# Editing a nanobody against an OsmC family protein

A lone tyrosine stands among the charged and aliphatic side chains of a helical patch on an OsmC family protein from Bacillota. That patch is the target of this nanobody.

Target sequence: MITVTGTRENYIAEMTADRGTLNATHCDIPVEQGGDNAYMRPGETLLSALGACMNITARKYLNRDGLDYESVTVKAEMARENGVTKIRTKLEIHGALSQADKDRIIAEVASCPVCEILSGPIELGKLD

Starting nanobody: QVQLQESGGGLVQAGGSLRLSCAASGTGYSISLMGWYRQAPGKEREFVAAILRGGNTNYADSVKGRFTISRDNAKNTVYLQMNSLKPEDTAVYYCAVSAVDLRTWLMDDYWGQGTQVTVSS

Every structure here, and every gain or loss in binding, is computed rather than measured. Numbering is sequential along each chain, with no antibody scheme. Each variant edits the parent, the best nanobody so far, and is compared with it.

## Asn58 to Thr

Asn58, in the binder's CDR2 loop, rests against the target's Arg104. Changing it to Thr is predicted to boost binding, and this variant becomes the parent. Thr58 only grazes target Arg104, Ala107 and Glu108, so the contacts don't explain the gain.

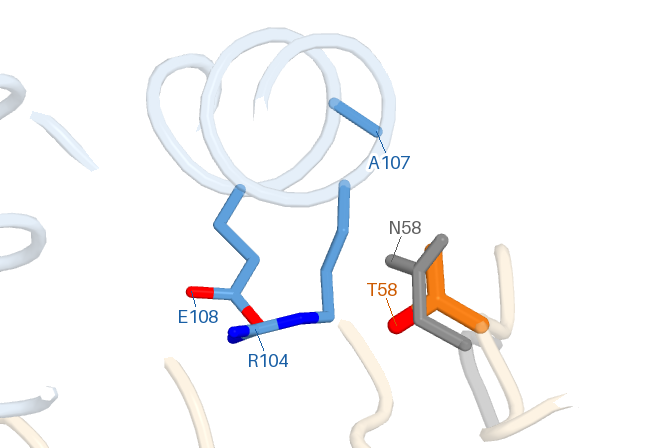
Asn58 to Thr, with the old side chain gray, the new one orange, and target Arg104, Ala107 and Glu108 blue. Only one of the repeated predictions is pictured each time, with dashes for its possible hydrogen bonds; a bond that most other predictions lack is treated as absent in the text.

## Leu33 to His and Trp105 to Glu

Leu33 in CDR1 lies against target Tyr61 and Glu108, while Trp105 in CDR3 covers target Ile117. With His and Glu in their respective places, predicted binding is far weaker. No reliable bound arrangement emerges. Losing hydrophobic contact is a plausible cause, though neither edit can be singled out.

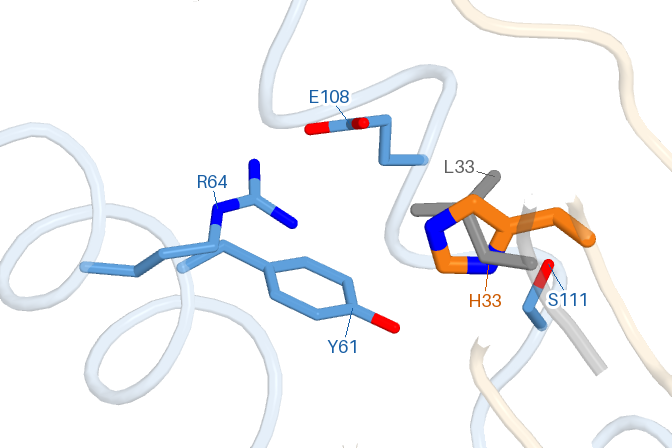
Leu33 to His, with target Tyr61, Arg64, Glu108 and Ser111.

## Ser32 to Ile and Leu33 to Asn

Ser32 in CDR1 hydrogen-bonds to the target's Glu116 and Ser111 backbone. It becomes Ile, while its neighbor Leu33, against target Tyr61 and Glu108, becomes Asn. The pair comes out far behind in the prediction.

Ile32 touches Ser111 without serine's hydrogen bonds, and Asn33 trades leucine's packing for a bond to the Glu108 backbone. Either loss could matter.

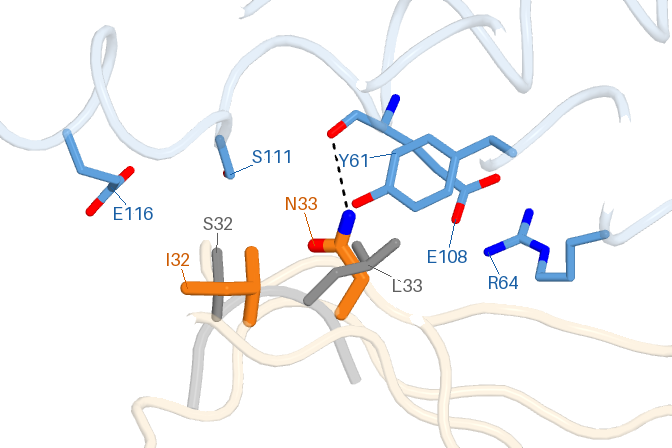
Ser32 to Ile and Leu33 to Asn, with target Tyr61, Glu108, Ser111 and Glu116.

## Leu33 to Asn

Here Asn alone replaces the binder leucine that meets target Tyr61 and Glu108. The variant is predicted to bind worse. Asn33 hydrogen-bonds to the target's Ser111 and Glu108 backbone, but the Tyr61 packing disappears and binder Ser32 loses its bonds. The new polar contacts apparently cannot repay those losses.

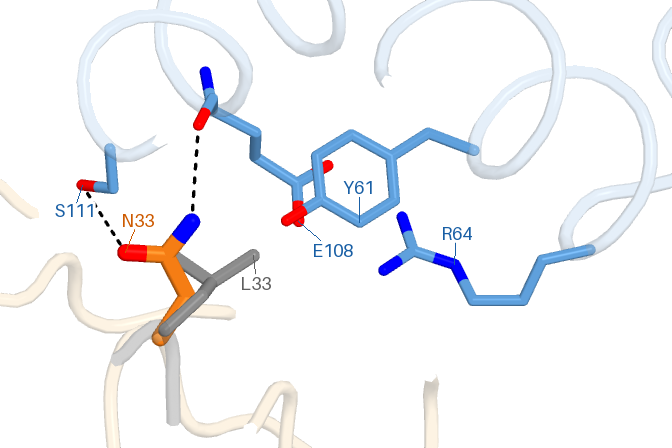
Leu33 to Asn, with target Tyr61, Arg64, Glu108 and Ser111.

## Leu33 to Lys and Arg53 to Lys

Lysine replaces both Leu33, beside target Tyr61 and Glu108, and CDR2's Arg53, which forms a salt bridge with target Glu116. Together the edits are predicted to diminish binding.

Lys53 keeps the bridge, and Lys33 keeps the packing while pairing with Glu108. However, Lys33 sits near the target's positive Arg64, and binder Ser98 switches from Tyr61 to Arg64. Repulsion or rearrangement may be responsible, but the edits' effects can't be separated.

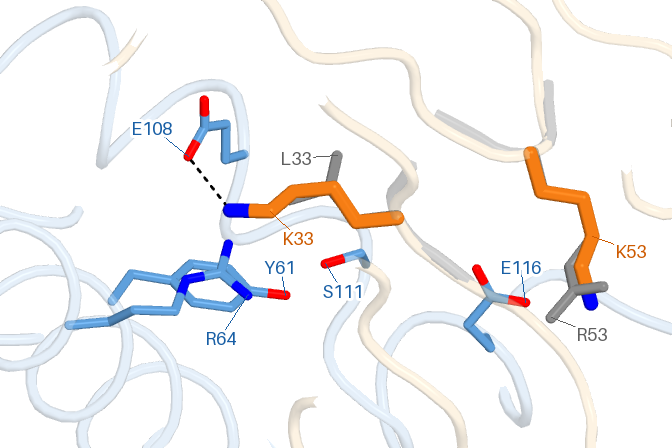
Leu33 to Lys and Arg53 to Lys, with target Tyr61, Arg64, Glu108 and Glu116.

## Ser98 to Gly

Ser98 in CDR3 nestles against target Tyr61 and hydrogen-bonds to it. With Gly there, predicted binding is weaker. Gly98 makes no lasting contact, and binder Met107 loses touch with target Thr57. The serine probably helps seat the loop, which glycine may also make more flexible.

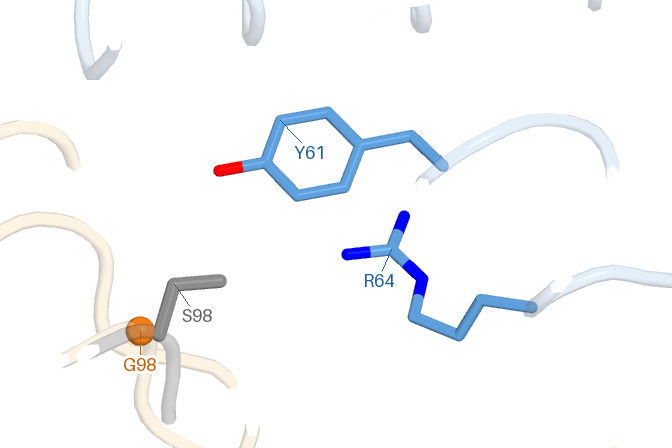
Ser98 to Gly, with target Tyr61 and Arg64.

## Leu33 to Ser

This edit puts a small, polar serine where binder Leu33 meets target Tyr61 and Glu108. It is predicted to diminish binding sharply. The nanobody cannot be placed with confidence, but serine is presumably too short to supply leucine's packing.

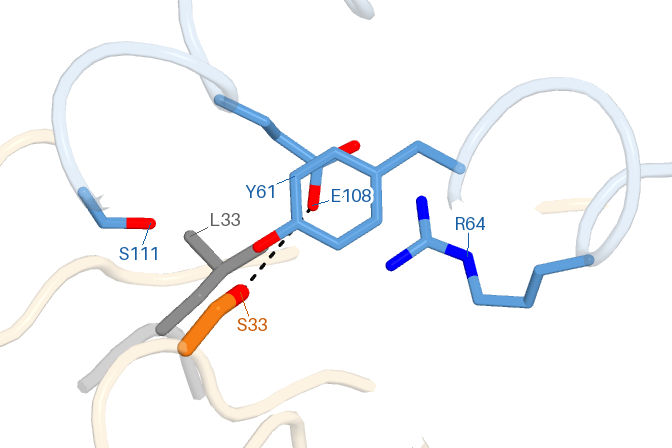
Leu33 to Ser, with target Tyr61, Arg64, Glu108 and Ser111.

## Thr58 to Trp and Asp109 to Tyr

Binder Thr58 skims target Arg104, Ala107 and Glu108, and in this parent CDR3's Asp109 only brushes target Tyr61 and Arg64. Replacing them with Trp and Tyr gives a variant that comes out ahead in the prediction and becomes the parent.

Trp58 rests on Ala107, while Tyr109 lies against target Lys60 and Arg64. Large rings can reach across gaps and cover the hydrocarbon stems of charged side chains. That may explain the gain, though each edit's share is unknown.

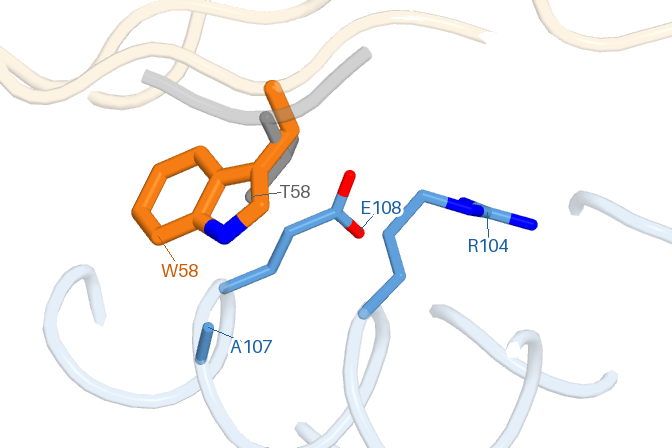
Thr58 to Trp, with target Arg104, Ala107 and Glu108.

## Ser32 to Pro

Proline replaces binder Ser32, the hydrogen-bond partner of the target's Glu116 and Ser111 backbone. The result is predicted to bind worse. Pro32 still touches Ser111, but it cannot donate a hydrogen bond, which likely contributes.

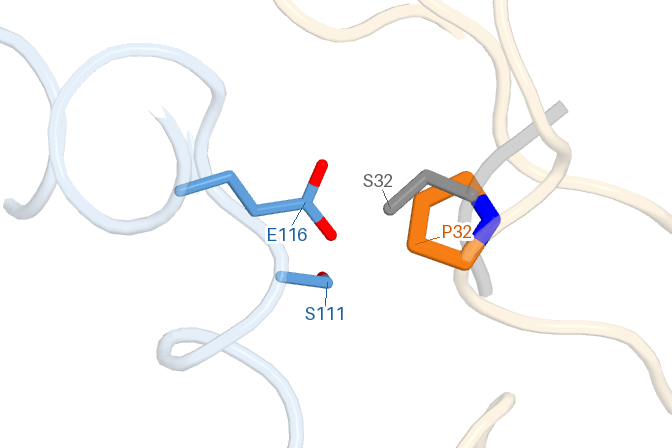
Ser32 to Pro, with target Ser111 and Glu116.

## Tyr109 to His

The binder's Tyr109, lying across target Lys60 and Arg64, becomes His. Predicted binding is weaker. His109 retains only the Arg64 contact, suggesting that tyrosine's longer reach to Lys60 is useful.

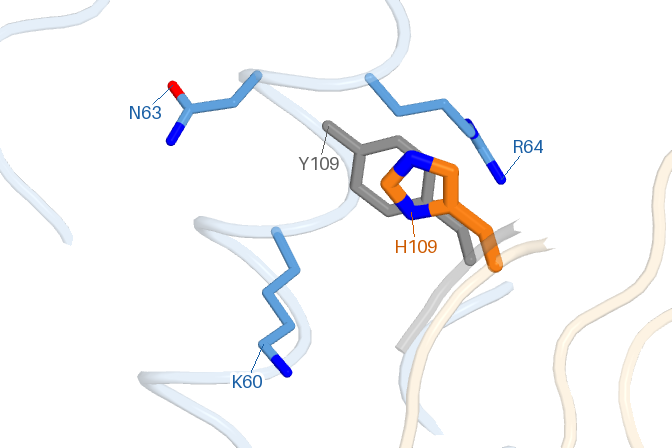
Tyr109 to His, with target Lys60, Asn63 and Arg64.

## Ser32 to His

Binder Ser32, bonded to the target's Glu116 and Ser111 backbone, changes to His. This variant comes out behind in the prediction. His32 preserves those hydrogen bonds and adds packing against Glu116, so the contacts don't account for the loss. Its bulk may be a poor fit.

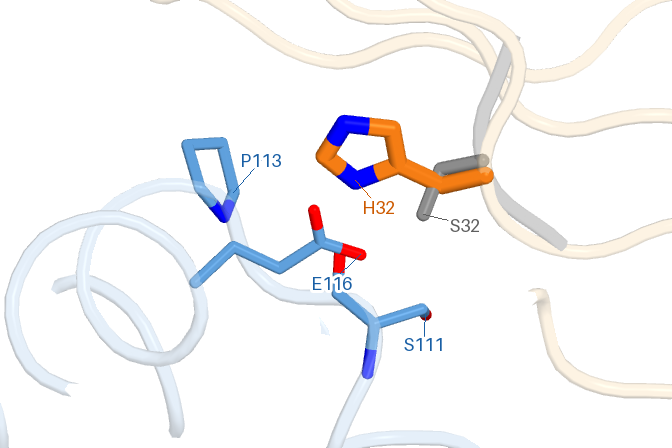
Ser32 to His, with target Ser111, Pro113 and Glu116.

## Leu52 to His and Arg53 to Lys

In CDR2, Leu52 lightly contacts target Ala107, Glu108, Ala110 and Ser111, and Arg53 pairs with target Glu116. Changing them to His and Lys is predicted to diminish binding greatly.

His52 presses against Ser111 and Lys53 keeps the salt bridge, but binder Ser32 loses its bond to the Ser111 backbone. Crowding there is one possible cause, although neither edit is tested alone.

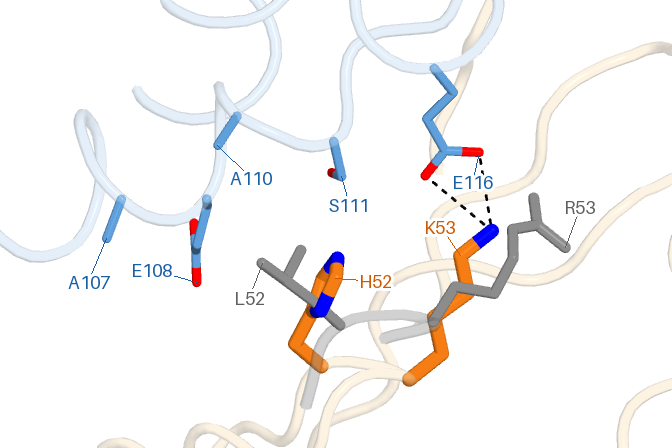
Leu52 to His and Arg53 to Lys, with target Ala107, Glu108, Ser111 and Glu116.

## Ala50 to His

Ala50 in CDR2 hardly reaches target Glu108. With His in its place, the nanobody is predicted to bind better, and the edit joins Trp58 and Tyr109 in the parent. His50 both leans on Glu108 and hydrogen-bonds to it, probably filling spare room while giving the carboxylate a partner.

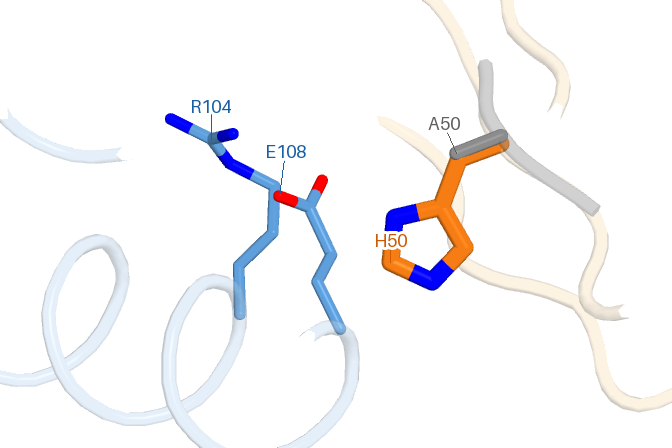
Ala50 to His, with target Arg104 and Glu108.

## Ser32 to Ile

Ile now replaces binder Ser32 on its own, at the position that hydrogen-bonds to target Ser111 and Glu116. Predicted binding is weaker. Ile32 makes only glancing contact with those residues and target Tyr61. A branched hydrocarbon seems ill suited to this polar spot.

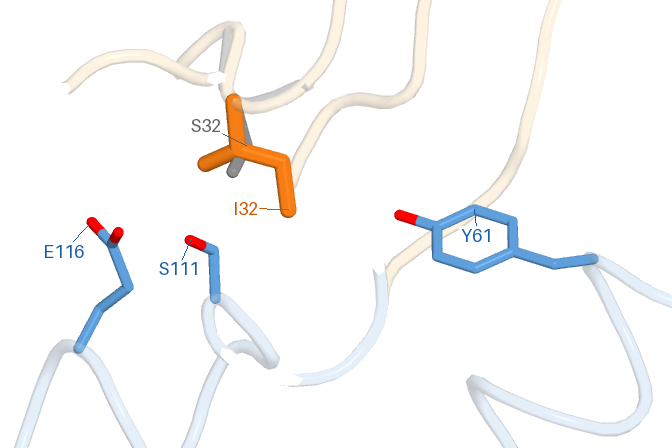
Ser32 to Ile, with target Tyr61, Ser111 and Glu116.

## Ser32 to Asn and Ser98 to Arg

Binder Ser32, bonded to target Ser111 and Glu116, becomes Asn, and binder Ser98, bonded to target Tyr61, becomes Arg. The variant is predicted to bind much worse. There is no dependable structure to inspect, but larger side chains may overcrowd either position.

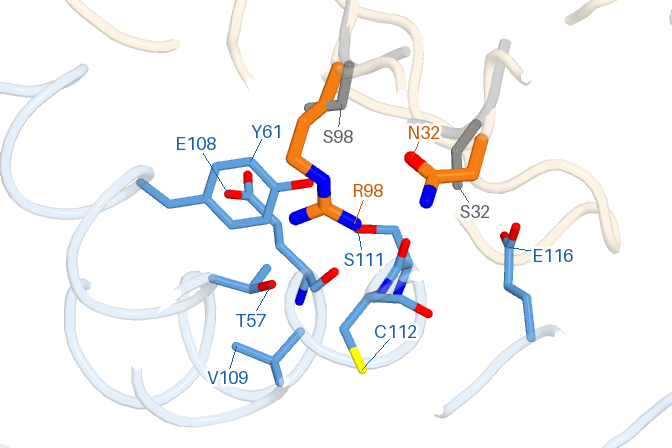
Ser32 to Asn and Ser98 to Arg, laid onto the parent's pose, with target Tyr61, Ser111 and Glu116.

## Leu33 to Phe and Trp105 to Val

Phe replaces binder Leu33 against target Tyr61 and Glu108, and Val replaces binder Trp105 against target Ile117. This combination comes out far behind in the prediction.

Phe33 keeps only the Glu108 packing, Val105 scarcely reaches target Pro113 and Ile117, and binder Ser32 loses its bond to the target's Ser111 backbone. Both replacements are hydrophobic, so shape appears to matter at one or both positions.

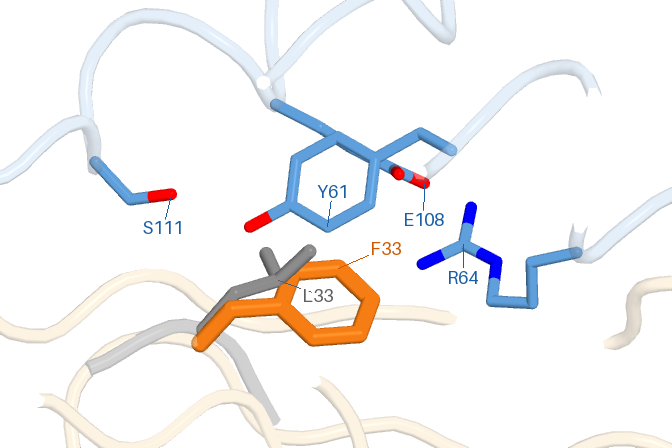
Leu33 to Phe, with target Tyr61, Arg64, Glu108 and Ser111.

## The resulting nanobody

The best design carries Ala50 to His, Asn58 to Trp (by way of Thr) and Asp109 to Tyr. It is predicted to bind far better than the starting nanobody, with moderate confidence in the modelled interface.

Final sequence: QVQLQESGGGLVQAGGSLRLSCAASGTGYSISLMGWYRQAPGKEREFVAHILRGGNTWYADSVKGRFTISRDNAKNTVYLQMNSLKPEDTAVYYCAVSAVDLRTWLMDYYWGQGTQVTVSS

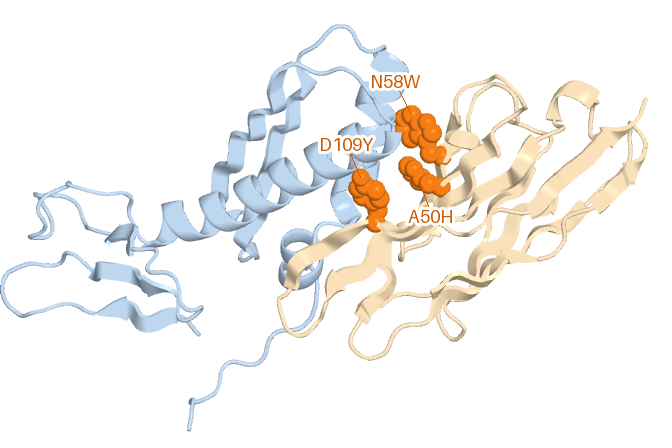
The final complex, with the target pale blue, the binder pale orange and side chains that differ from the start as orange spheres.

## What this target wants from a binder

The predictions favor keeping the binder's Leu33 and Ser98 against target Tyr61, and its small, hydrogen-bonding Ser32 beside target Ser111 and Glu116. The modelled interface also retains binder Arg53 paired with Glu116, and binder Val100, Trp105 and Met107 over the target's hydrophobic Pro113 and Ile117, though no single edit tests these.

The predicted gains come where contact is light. They favor a histidine at binder position 50 to bond with target Glu108, together with Trp58 over target Asp103, Arg104 and Ala107, and Tyr109 along target Lys60 and Arg64.

The predictions disfavor enlarging Ser32, stripping the side chain from Ser98, shortening Tyr109 to His, or making Leu33 polar. Extra hydrogen bonds look useful when they add to the existing packing, and a poor trade when they displace it.